The site on the archaeal ribonuclease VapC posed a mixed chemical problem. Its largely helical surface set a tryptophan, a leucine and several small residues among many acidic side chains, so a binder had to cover nonpolar patches while accommodating the charges around them. All structures here were computed, and the effects on binding are estimates from them, untested by experiment.

Target sequence: MTVPDRVVFDAEPLIAHADDEPGSAAVEEYLDAVAAGGARGYLSRVNRTEVRYAIARKYDRDTADEYLGWLTALGVESVDVEETWFEASEHVLAHNPALGDAFALATADRAGATLLVGGDDDYDAVESVPIERFRDGSA

Starting 87-residue minibinder: MARESLRAEVDEEEAREVEELIRRKSETEAGLLVFEDERGERRTLFAYEEGGRLYAAITPSRFTPFVFVTKEIGRAEFREIIRRIAR

Backbone model:
């Protein structure tokens, strides 16, 4: 698999990686490229929020914070709501995604990046953002 | 058995010392230092901030998934580990 030069992570890939779900190894290839300096990684603050509570629910707050600290240390850059809210609203109007997905798309637009997503969201109508999936859909 | 991550709350000077150690010894550009512990196991050292508090963590050395439990350690134990890494 060839990792793109710039990648935005949706929450689902990171949650799967943290919890060793199917597809975790594929996510790791992206994270390895970021750590090595071969790719730039981004995470919307909204998706970071989703990662935090998903991990905290399954494990605890300290584990979630450590994972997120690890992502930051590895080189994944946070992108704040102030930078992306308008474009996210345009995605909601155009495609009616879930709000977190709208912020992920807006972040990818802003960074000129590929968006790494899970298997179950419908991105077929999205033409402006390259989409890659870390695993097959359905479950 | 659960894998463990060791974590210490640190002050600003200690966090900077960890970051300087990482910069000096790491073979990557990331803010992570992979090292071998006393048992020959590879570990990863990094520092982070959360909730206005600073931490240093020593996790299993993998970019693979961490299903692990965070264990708090004291400053004396943390300093001993850092001294060993700095050698």
């Amino acid at each position: 698999m060839t990792v793109p030069d710039r990648v935005v992570f949706d929450a689902e890939p990171l949650i799967a990686h943290a919890d060793d779900e199917p597809g975790s190894a594929a996510v790791e290839e992206y994270l390895d490229a970021v750590a090595a300096g071969g790719a730039r990684g981004y995470l919307s603050r909204v998706n970071r929020t989703e990662v935090r509570y998903a991990i905290a629910r399954k494990y605890d707050r300290d584990t979630a914070d450590e994972y997120l600290g690890w992502l930051t240390a590895l080189g994944v850059e946070s992108v704040d709501v102030e930078e992306t809210w308008f474009e996210a609203s345009e995605h909601v109007l155009a495609h009616n995604p879930a709000l977190g997905d709208a912020f992920a798309l807006a972040t990818a637009d802003r960074a000129g990046a590929t968006l790494l997503v899970g298997g179950d969201d419908d991105y077929d109508a999205v033409e402006s953002v390259p989409i890659e999936r870390f695993r097959d859909g359905s479950a | 058995m659960a894998r463990e991550s060791l974590r210490a709350e640190v002050d600003e000077e200690e966090a900077r010392e960890v970051e300087e150690l990482i910069r000096r010894k790491s073979e990557t550009e990331a803010g992570l230092l992979v090292f071998e512990d006393e048992r020959g196991e590879r570990r990863t050292l990094f520092a982070y901030e959360e909730g206005g508090r600073l931490y240093a963590a020593i996790t299993p050395s993998r970019f693979t998934p961490f299903v692990f439990v965070t264990k708090e350690i004291g400053r004396a134990e943390f300093r001993e580990i850092i001294r060993r890494i700095a050698r």

The binder met the target with a sheet and its loops. Each candidate was made from the baseline, the best design so far, and compared with it. Swaps always refer to binder residues.

The first candidate was Glu29→Val/Phe66→Tyr, both in loops. Glu29 had grazed target Ala35 and Gly37, and Phe66 had rested on target Trp70. Predicted affinity fell sharply. No reliable complex emerged, leaving it unclear whether the lost charge or the added hydroxyl mattered.

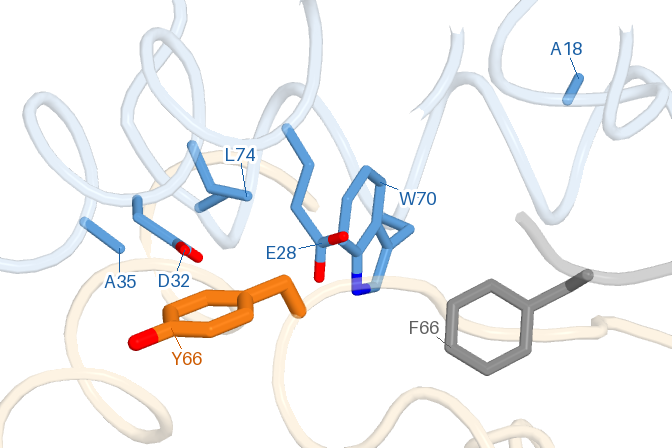
Phe66→Tyr overlaid on the earlier pose, with the old side chain gray, the new one orange, and target residues, including Ala18 and Trp70, blue. Dashes in these pictures mark polar contacts in a single prediction; the text follows the consensus of the predictions, so the two can differ.

Arg7→Pro/Phe63→Leu replaced a first-strand salt bridge to target Asp62 and a loop ring lying against target Glu28, Asp32, Trp70 and Leu74. The result was a steep fall in predicted affinity, with no dependable pose. Proline cannot pair with an acid and suits strands poorly, while leucine covers less surface, so either could have been responsible.

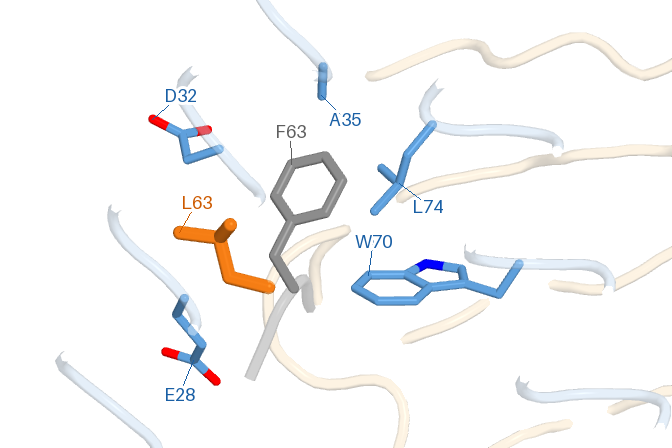
Phe63→Leu near target Glu28, Asp32, Trp70 and Leu74.

In Leu32→Val/Pro65→Ser, the original loop residues had touched target Ala73 and Leu74, and target Asp20, respectively. Predicted affinity held about level. Val32 kept both nonpolar partners and Ser65 hydrogen-bonded to target Asp20 and Ser24, while binder Val67 lost target Tyr59. Such exposed hydrogen bonds may gain little over bonds to water. The baseline stood.

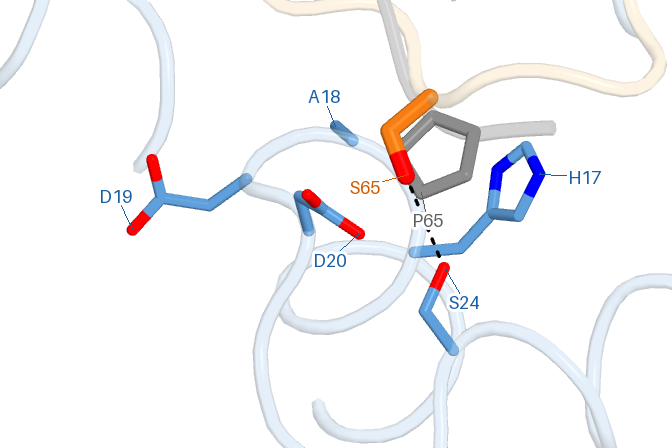
Pro65→Ser near target Asp20 and Ser24.

Leu32→Ile/Phe46→Ile/Tyr48→Arg/Val67→His came next. Besides Leu32, it altered two third-strand rings, Phe46 on target Gly69, Trp70 and Ala73 and Tyr48 on target Asp65, Glu66 and Gly69, plus loop residue Val67 on target Asp19 and Tyr59. Predicted affinity dropped heavily, and the binder could not be placed with confidence. Losing both rings plausibly uncovered the helix around target Gly69, though no swap was isolated.

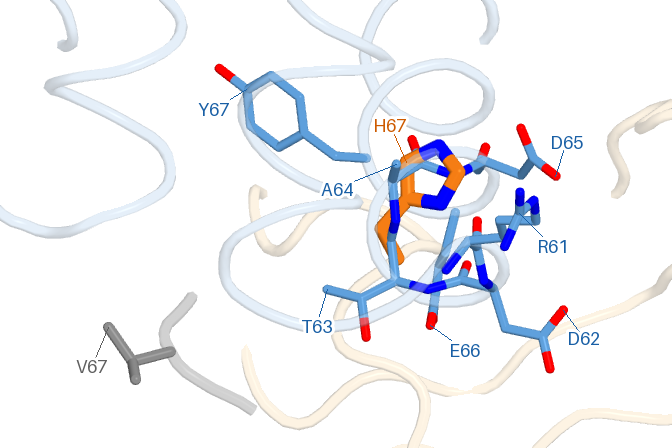
Val67→His overlaid on the earlier pose, near target Asp62, Thr63 and Glu66.

Leu32→Ile/Pro65→Ala revisited the residues facing target Ala73, Leu74 and Asp20. Predicted affinity was essentially unchanged, and neither swap was kept. Ile32 retained both partners, Ala65 only brushed target Asp20, and binder Thr28 gained a hydrogen bond to the backbone of target Ala35. Position 32 seemed to accept several branched aliphatic side chains.

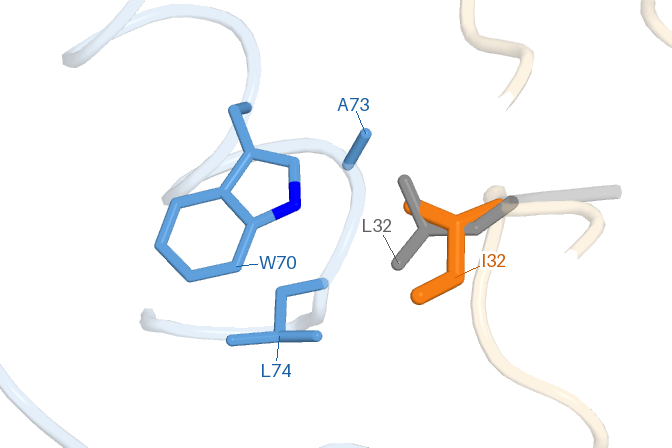
Leu32→Ile beside target Trp70, Ala73 and Leu74.

Ala30→Val/Val67→Leu enlarged two loop residues, the first lying against target Ala35 and Leu74, the second against target Asp19 and Tyr59. Predicted affinity fell. Crowding was a possible cause, but the pose was too uncertain to show it.

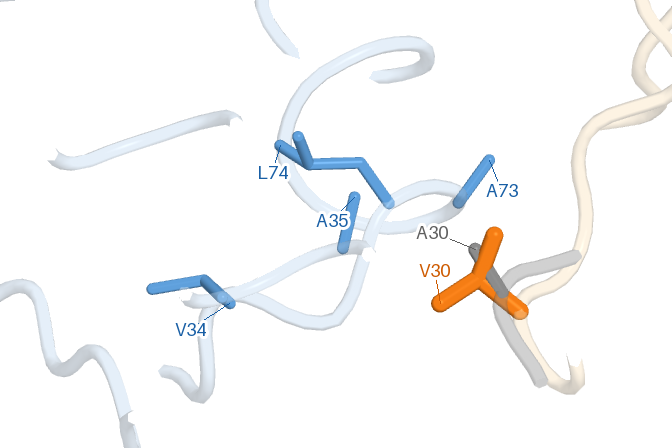
Ala30→Val near target Ala35 and Leu74.

Glu29→Pro/Thr64→Pro changed loop residues that had made only glancing contact, Glu29 with target Ala35 and Gly37, and Thr64 with target His17 and Glu28. Predicted affinity rose, and this became the baseline. Pro29 now sat against target Ala36, and Pro64 against target His17, Tyr67 and Trp70. Proline offers a nonpolar ring and restrains the backbone, either of which could have helped at either position.

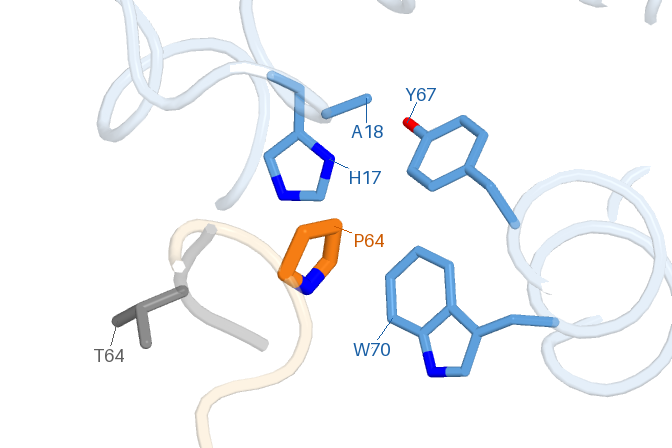
Thr64→Pro near target His17, Tyr67 and Trp70, with the old binder overlaid on the new pose.

Phe46→Met/Thr70→Ser altered the ring over target Gly69, Trp70 and Ala73, and a fifth-strand residue hydrogen-bonded to target Glu66. A large fall in predicted affinity followed, without a credible pose. Since serine retains a hydroxyl, the likelier cause was exchanging a flat ring for a flexible chain.

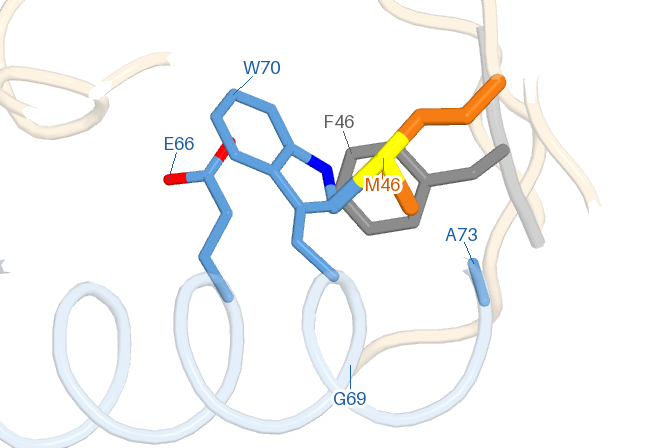
Phe46→Met near target Gly69, Trp70 and Ala73.

Phe46→Leu/Pro64→Tyr changed the same ring along with the proline touching target His17, Tyr67 and Trp70. Predicted affinity fell far, and no trustworthy arrangement was found. Leucine may have covered the helix poorly, or tyrosine may have been too bulky for the loop.

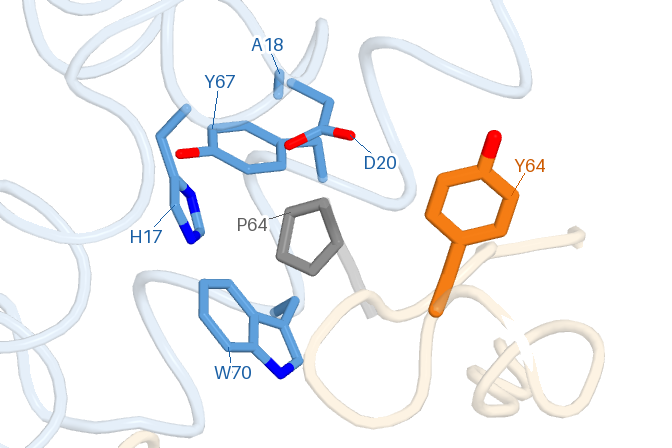
Pro64→Tyr overlaid on the earlier pose, near target His17, Tyr67 and Trp70.

The next candidate was Leu32→Ile/Tyr48→Phe/Thr70→Ser/Glu72→Arg. In the baseline, Leu32 touched target Trp70, Ala73 and Leu74, Tyr48 lay on target Asp65, Glu66 and Gly69, Thr70 hydrogen-bonded to target Glu66, and fifth-strand Glu72 sat near the like charge of target Asp62. Predicted affinity rose, and all four swaps were carried forward.

Arg72 formed a salt bridge with target Asp62. Ser70 kept the bond to target Glu66, touched target Asp62 and added a backbone hydrogen bond with target Thr63. Phe48 still covered target Glu66 and Gly69, and Ile32 target Ala73 and Leu74. Elsewhere, binder Phe46 reached target Glu66 and binder Arg62 paired with target Asp32. Turning repulsion into attraction was an appealing explanation, but it was not tested alone.

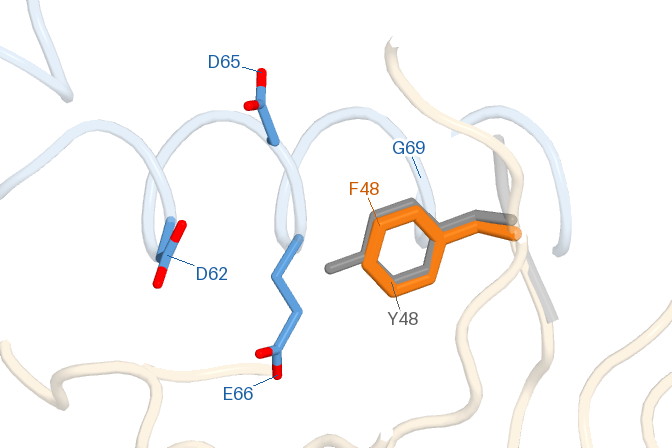
Tyr48→Phe near target Asp65, Glu66 and Gly69.

Pro65→Ala/Phe66→Ala trimmed neighboring loop residues, of which Pro65 had skimmed target Ala18 and Phe66 had leaned on it. With this pair predicted affinity rose, giving a new baseline. Both alanines contacted target Ala18, and Ala66 also made a backbone-to-backbone hydrogen bond with it and touched target Tyr59. Smaller side chains apparently let the main chain approach more closely.

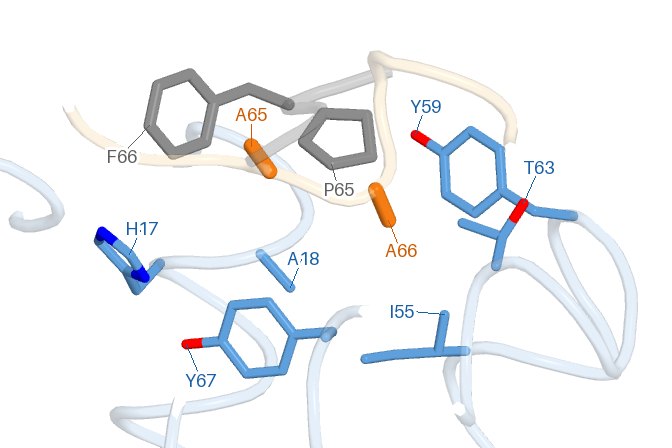
Phe66→Ala/Pro65→Ala near target His17, Ala18 and Tyr59, with the old binder overlaid on the new pose.

Arg62→Leu/Ala66→Gly replaced the loop arginine paired with target Asp32 and the alanine against target Ala18 and Tyr59. Predicted affinity fell steeply. Leu62 merely grazed target Trp70, while Gly66 bonded to the backbones of target His17 and Ala18 but lost its packing. Binder Ser70 also lost its bond to target Thr63. New contacts from binder Phe63 and Val67 apparently could not offset losses that included a salt bridge and a methyl group.

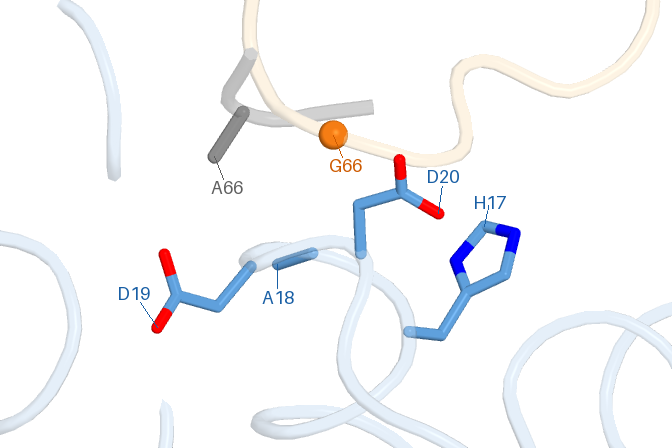
Ala66→Gly near target His17 and Ala18, with the old binder overlaid on the new pose.

Arg7→Lys/Thr44→Asn/Phe46→Ile/Ala57→Ser lay entirely in the sheet. Arg7 had engaged both the side chain and backbone of target Asp62, Thr44 had brushed target Trp70, Phe46 had spanned target Glu66, Gly69, Trp70 and Ala73, and Ala57 had touched target Glu66. The fall in predicted affinity was large. Lys7 kept the salt bridge without the backbone bond, Ile46 lost target Glu66 and Gly69, and binder Arg62 lost target Asp32. Asn44 changed little. A hydrogen bond from Ser57 to target Glu66 and a salt bridge from binder Glu50 to target Arg48 seemed insufficient compensation.

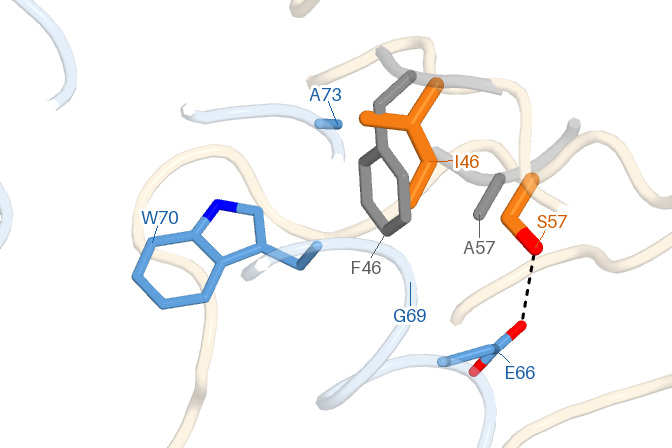
Phe46→Ile/Ala57→Ser near target Glu66, Gly69, Trp70 and Ala73.

Ser5→Thr/Arg7→Pro/Phe48→His/Val69→Phe also changed the sheet. Ser5 had hydrogen-bonded to target Glu66, Arg7 had held target Asp62, Phe48 had covered target Asp65, Glu66 and Gly69, and Val69 had skirted target Tyr59, Asp60 and Thr63. Predicted affinity dropped markedly. Thr5 and Pro7 only rested against target Glu66, His48 kept just target Gly69, and Phe69 found no steady partner. Binder Phe46 and Ala57 also lost target Glu66, suggesting a broad loosening along the acidic helix.

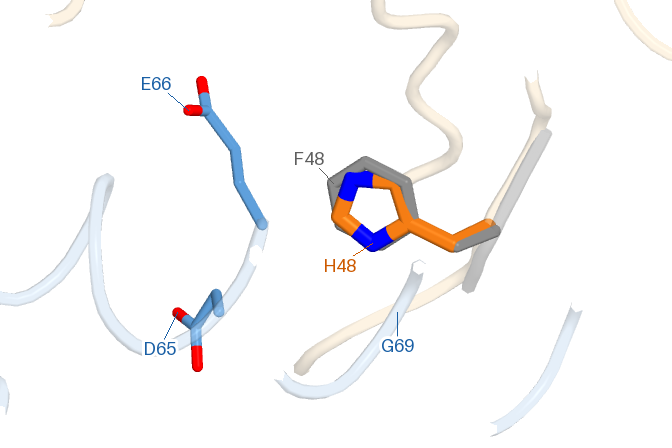
Phe48→His near target Asp65, Glu66 and Gly69.

In Arg7→Asp/Ala30→Ser/Gly31→Ile/Ala57→Ile, the outgoing Arg7 and Ala57 had met target Asp62 and Glu66, while loop residues Ala30 and Gly31 had bonded backbone to backbone with target Ala35 and Ala73. Predicted affinity fell sharply, and the pose was unresolved. An acid facing target Asp62 would be repelled, and either isoleucine could have crowded a close approach.

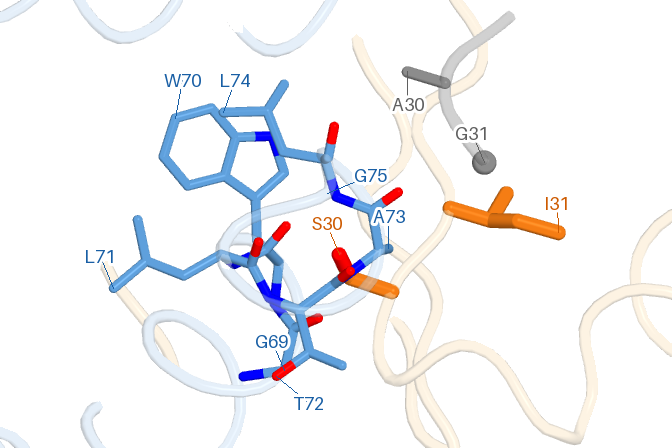
Ala30→Ser/Gly31→Ile overlaid on the earlier pose, near target Ala73, Leu74 and Gly75.

Ala30→Ser/Phe46→Tyr/Pro64→Thr/Ala66→Phe altered residues that touched, in turn, target Ala35 and Leu74, the helix around target Gly69, target Trp70, and target Ala18 and Tyr59. Predicted affinity fell, though less than in most losing candidates. Tyr46 retained target Gly69, Trp70 and Ala73 and hydrogen-bonded to the backbone of target Glu66. Ser30 and Phe66 lacked their predecessors' backbone bonds, Thr64 moved to target Asp20, and binder Arg62 switched from target Asp32 to Glu28. Poorer loop seating may have been the cost, softened by keeping a ring at position 46.

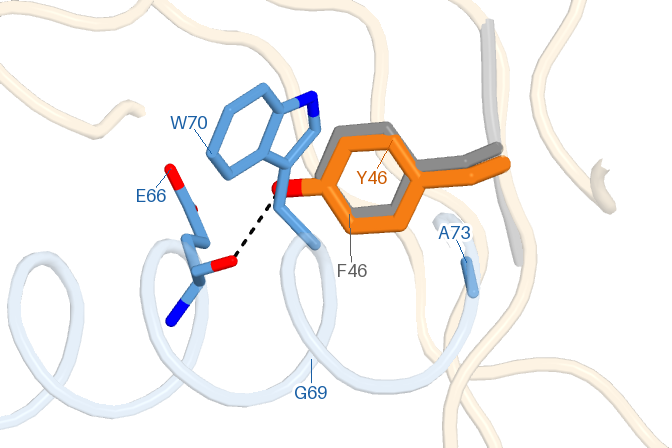
Phe46→Tyr near target Glu66, Gly69, Trp70 and Ala73.

Phe46→Leu/Phe48→Met replaced the two rings that together covered target Asp65, Glu66, Gly69, Trp70 and Ala73. Predicted affinity suffered a large fall. Leu46 kept only target Trp70 and Ala73, and Met48 only target Glu66 and Gly69. Binder Arg7 and Ser70 lost packing against target Asp62, which the like-charged binder Glu50 now approached. Nonpolar character alone seemed insufficient, perhaps because flat rings better cover a helix at a glycine.

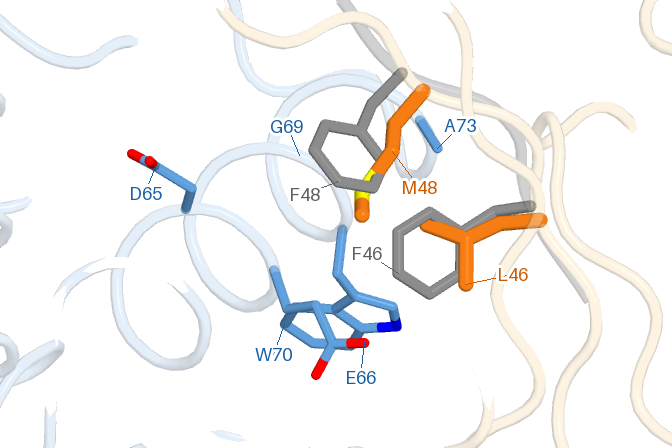
Phe46→Leu/Phe48→Met near target Glu66, Gly69, Trp70 and Ala73.

Pro29→Ser/Pro64→Thr/Ala66→Phe/Ser70→Thr changed the prolines on target Ala36 and Trp70, the alanine on target Ala18 and Tyr59, and the serine bonded to target Thr63 and Glu66. Predicted affinity fell heavily. The binder shifted, and although Ser29 bonded to the backbone of target Ala35, Thr64 had no lasting contact, Phe66 only grazed target Asp20 and Tyr59, and Thr70 made neither hydrogen bond. Since threonine at position 70 had bonded to target Glu66 in earlier designs, that loss may have reflected the shift.

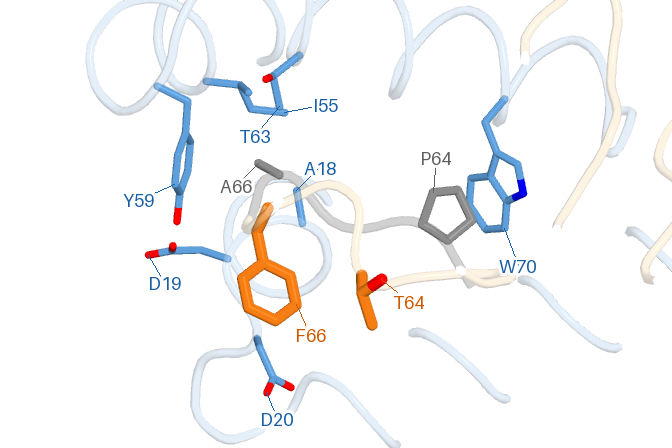
Ala66→Phe/Pro64→Thr near target Ala18, Asp20, Tyr59 and Trp70.

The best design therefore carried Glu29→Pro/Leu32→Ile/Tyr48→Phe/Thr64→Pro/Pro65→Ala/Phe66→Ala/Thr70→Ser/Glu72→Arg. Its interface was modeled with confidence, and its predicted affinity was far above that of the start.

Final sequence: MARESLRAEVDEEEAREVEELIRRKSETPAGILVFEDERGERRTLFAFEEGGRLYAAITPSRFPAAVFVSKRIGRAEFREIIRRIAR

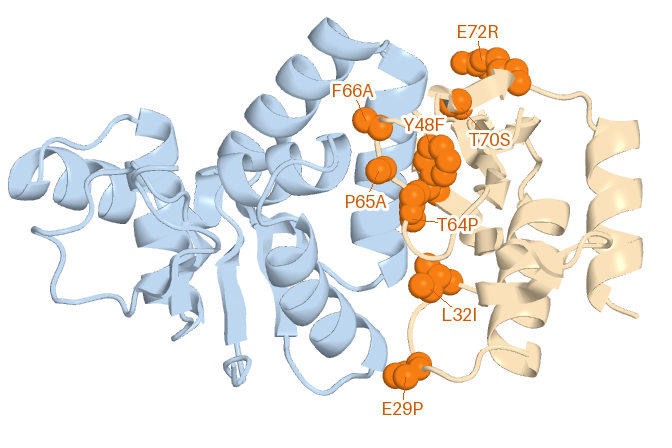
The final complex, with the target pale blue, the binder pale orange, and side chains that differ from the start as orange spheres.

Because swaps always came in groups, preferences at single positions remained inferences. The predictions favored aromatic rings at binder positions 46 and 48, covering the target helix from Asp65 to Ala73, with binder Phe63 beside target Trp70. Around this core they favored arginines at binder positions 7 and 72 for target Asp62 and at 62 for target Asp32, and small hydroxyl side chains at 5 and 70 for target Glu66.

In the binder's loops, the models favored prolines at 29 and 64, a branched aliphatic residue at 32, and Ala30, Gly31 and Ala66 where backbones met, with position 65 more tolerant. They argued against nonaromatic replacements at 46 and 48, acids facing target Asp62, bulk at 30, 31 or 66, glycine at 66, and trading established packing or salt bridges for extra surface hydrogen bonds.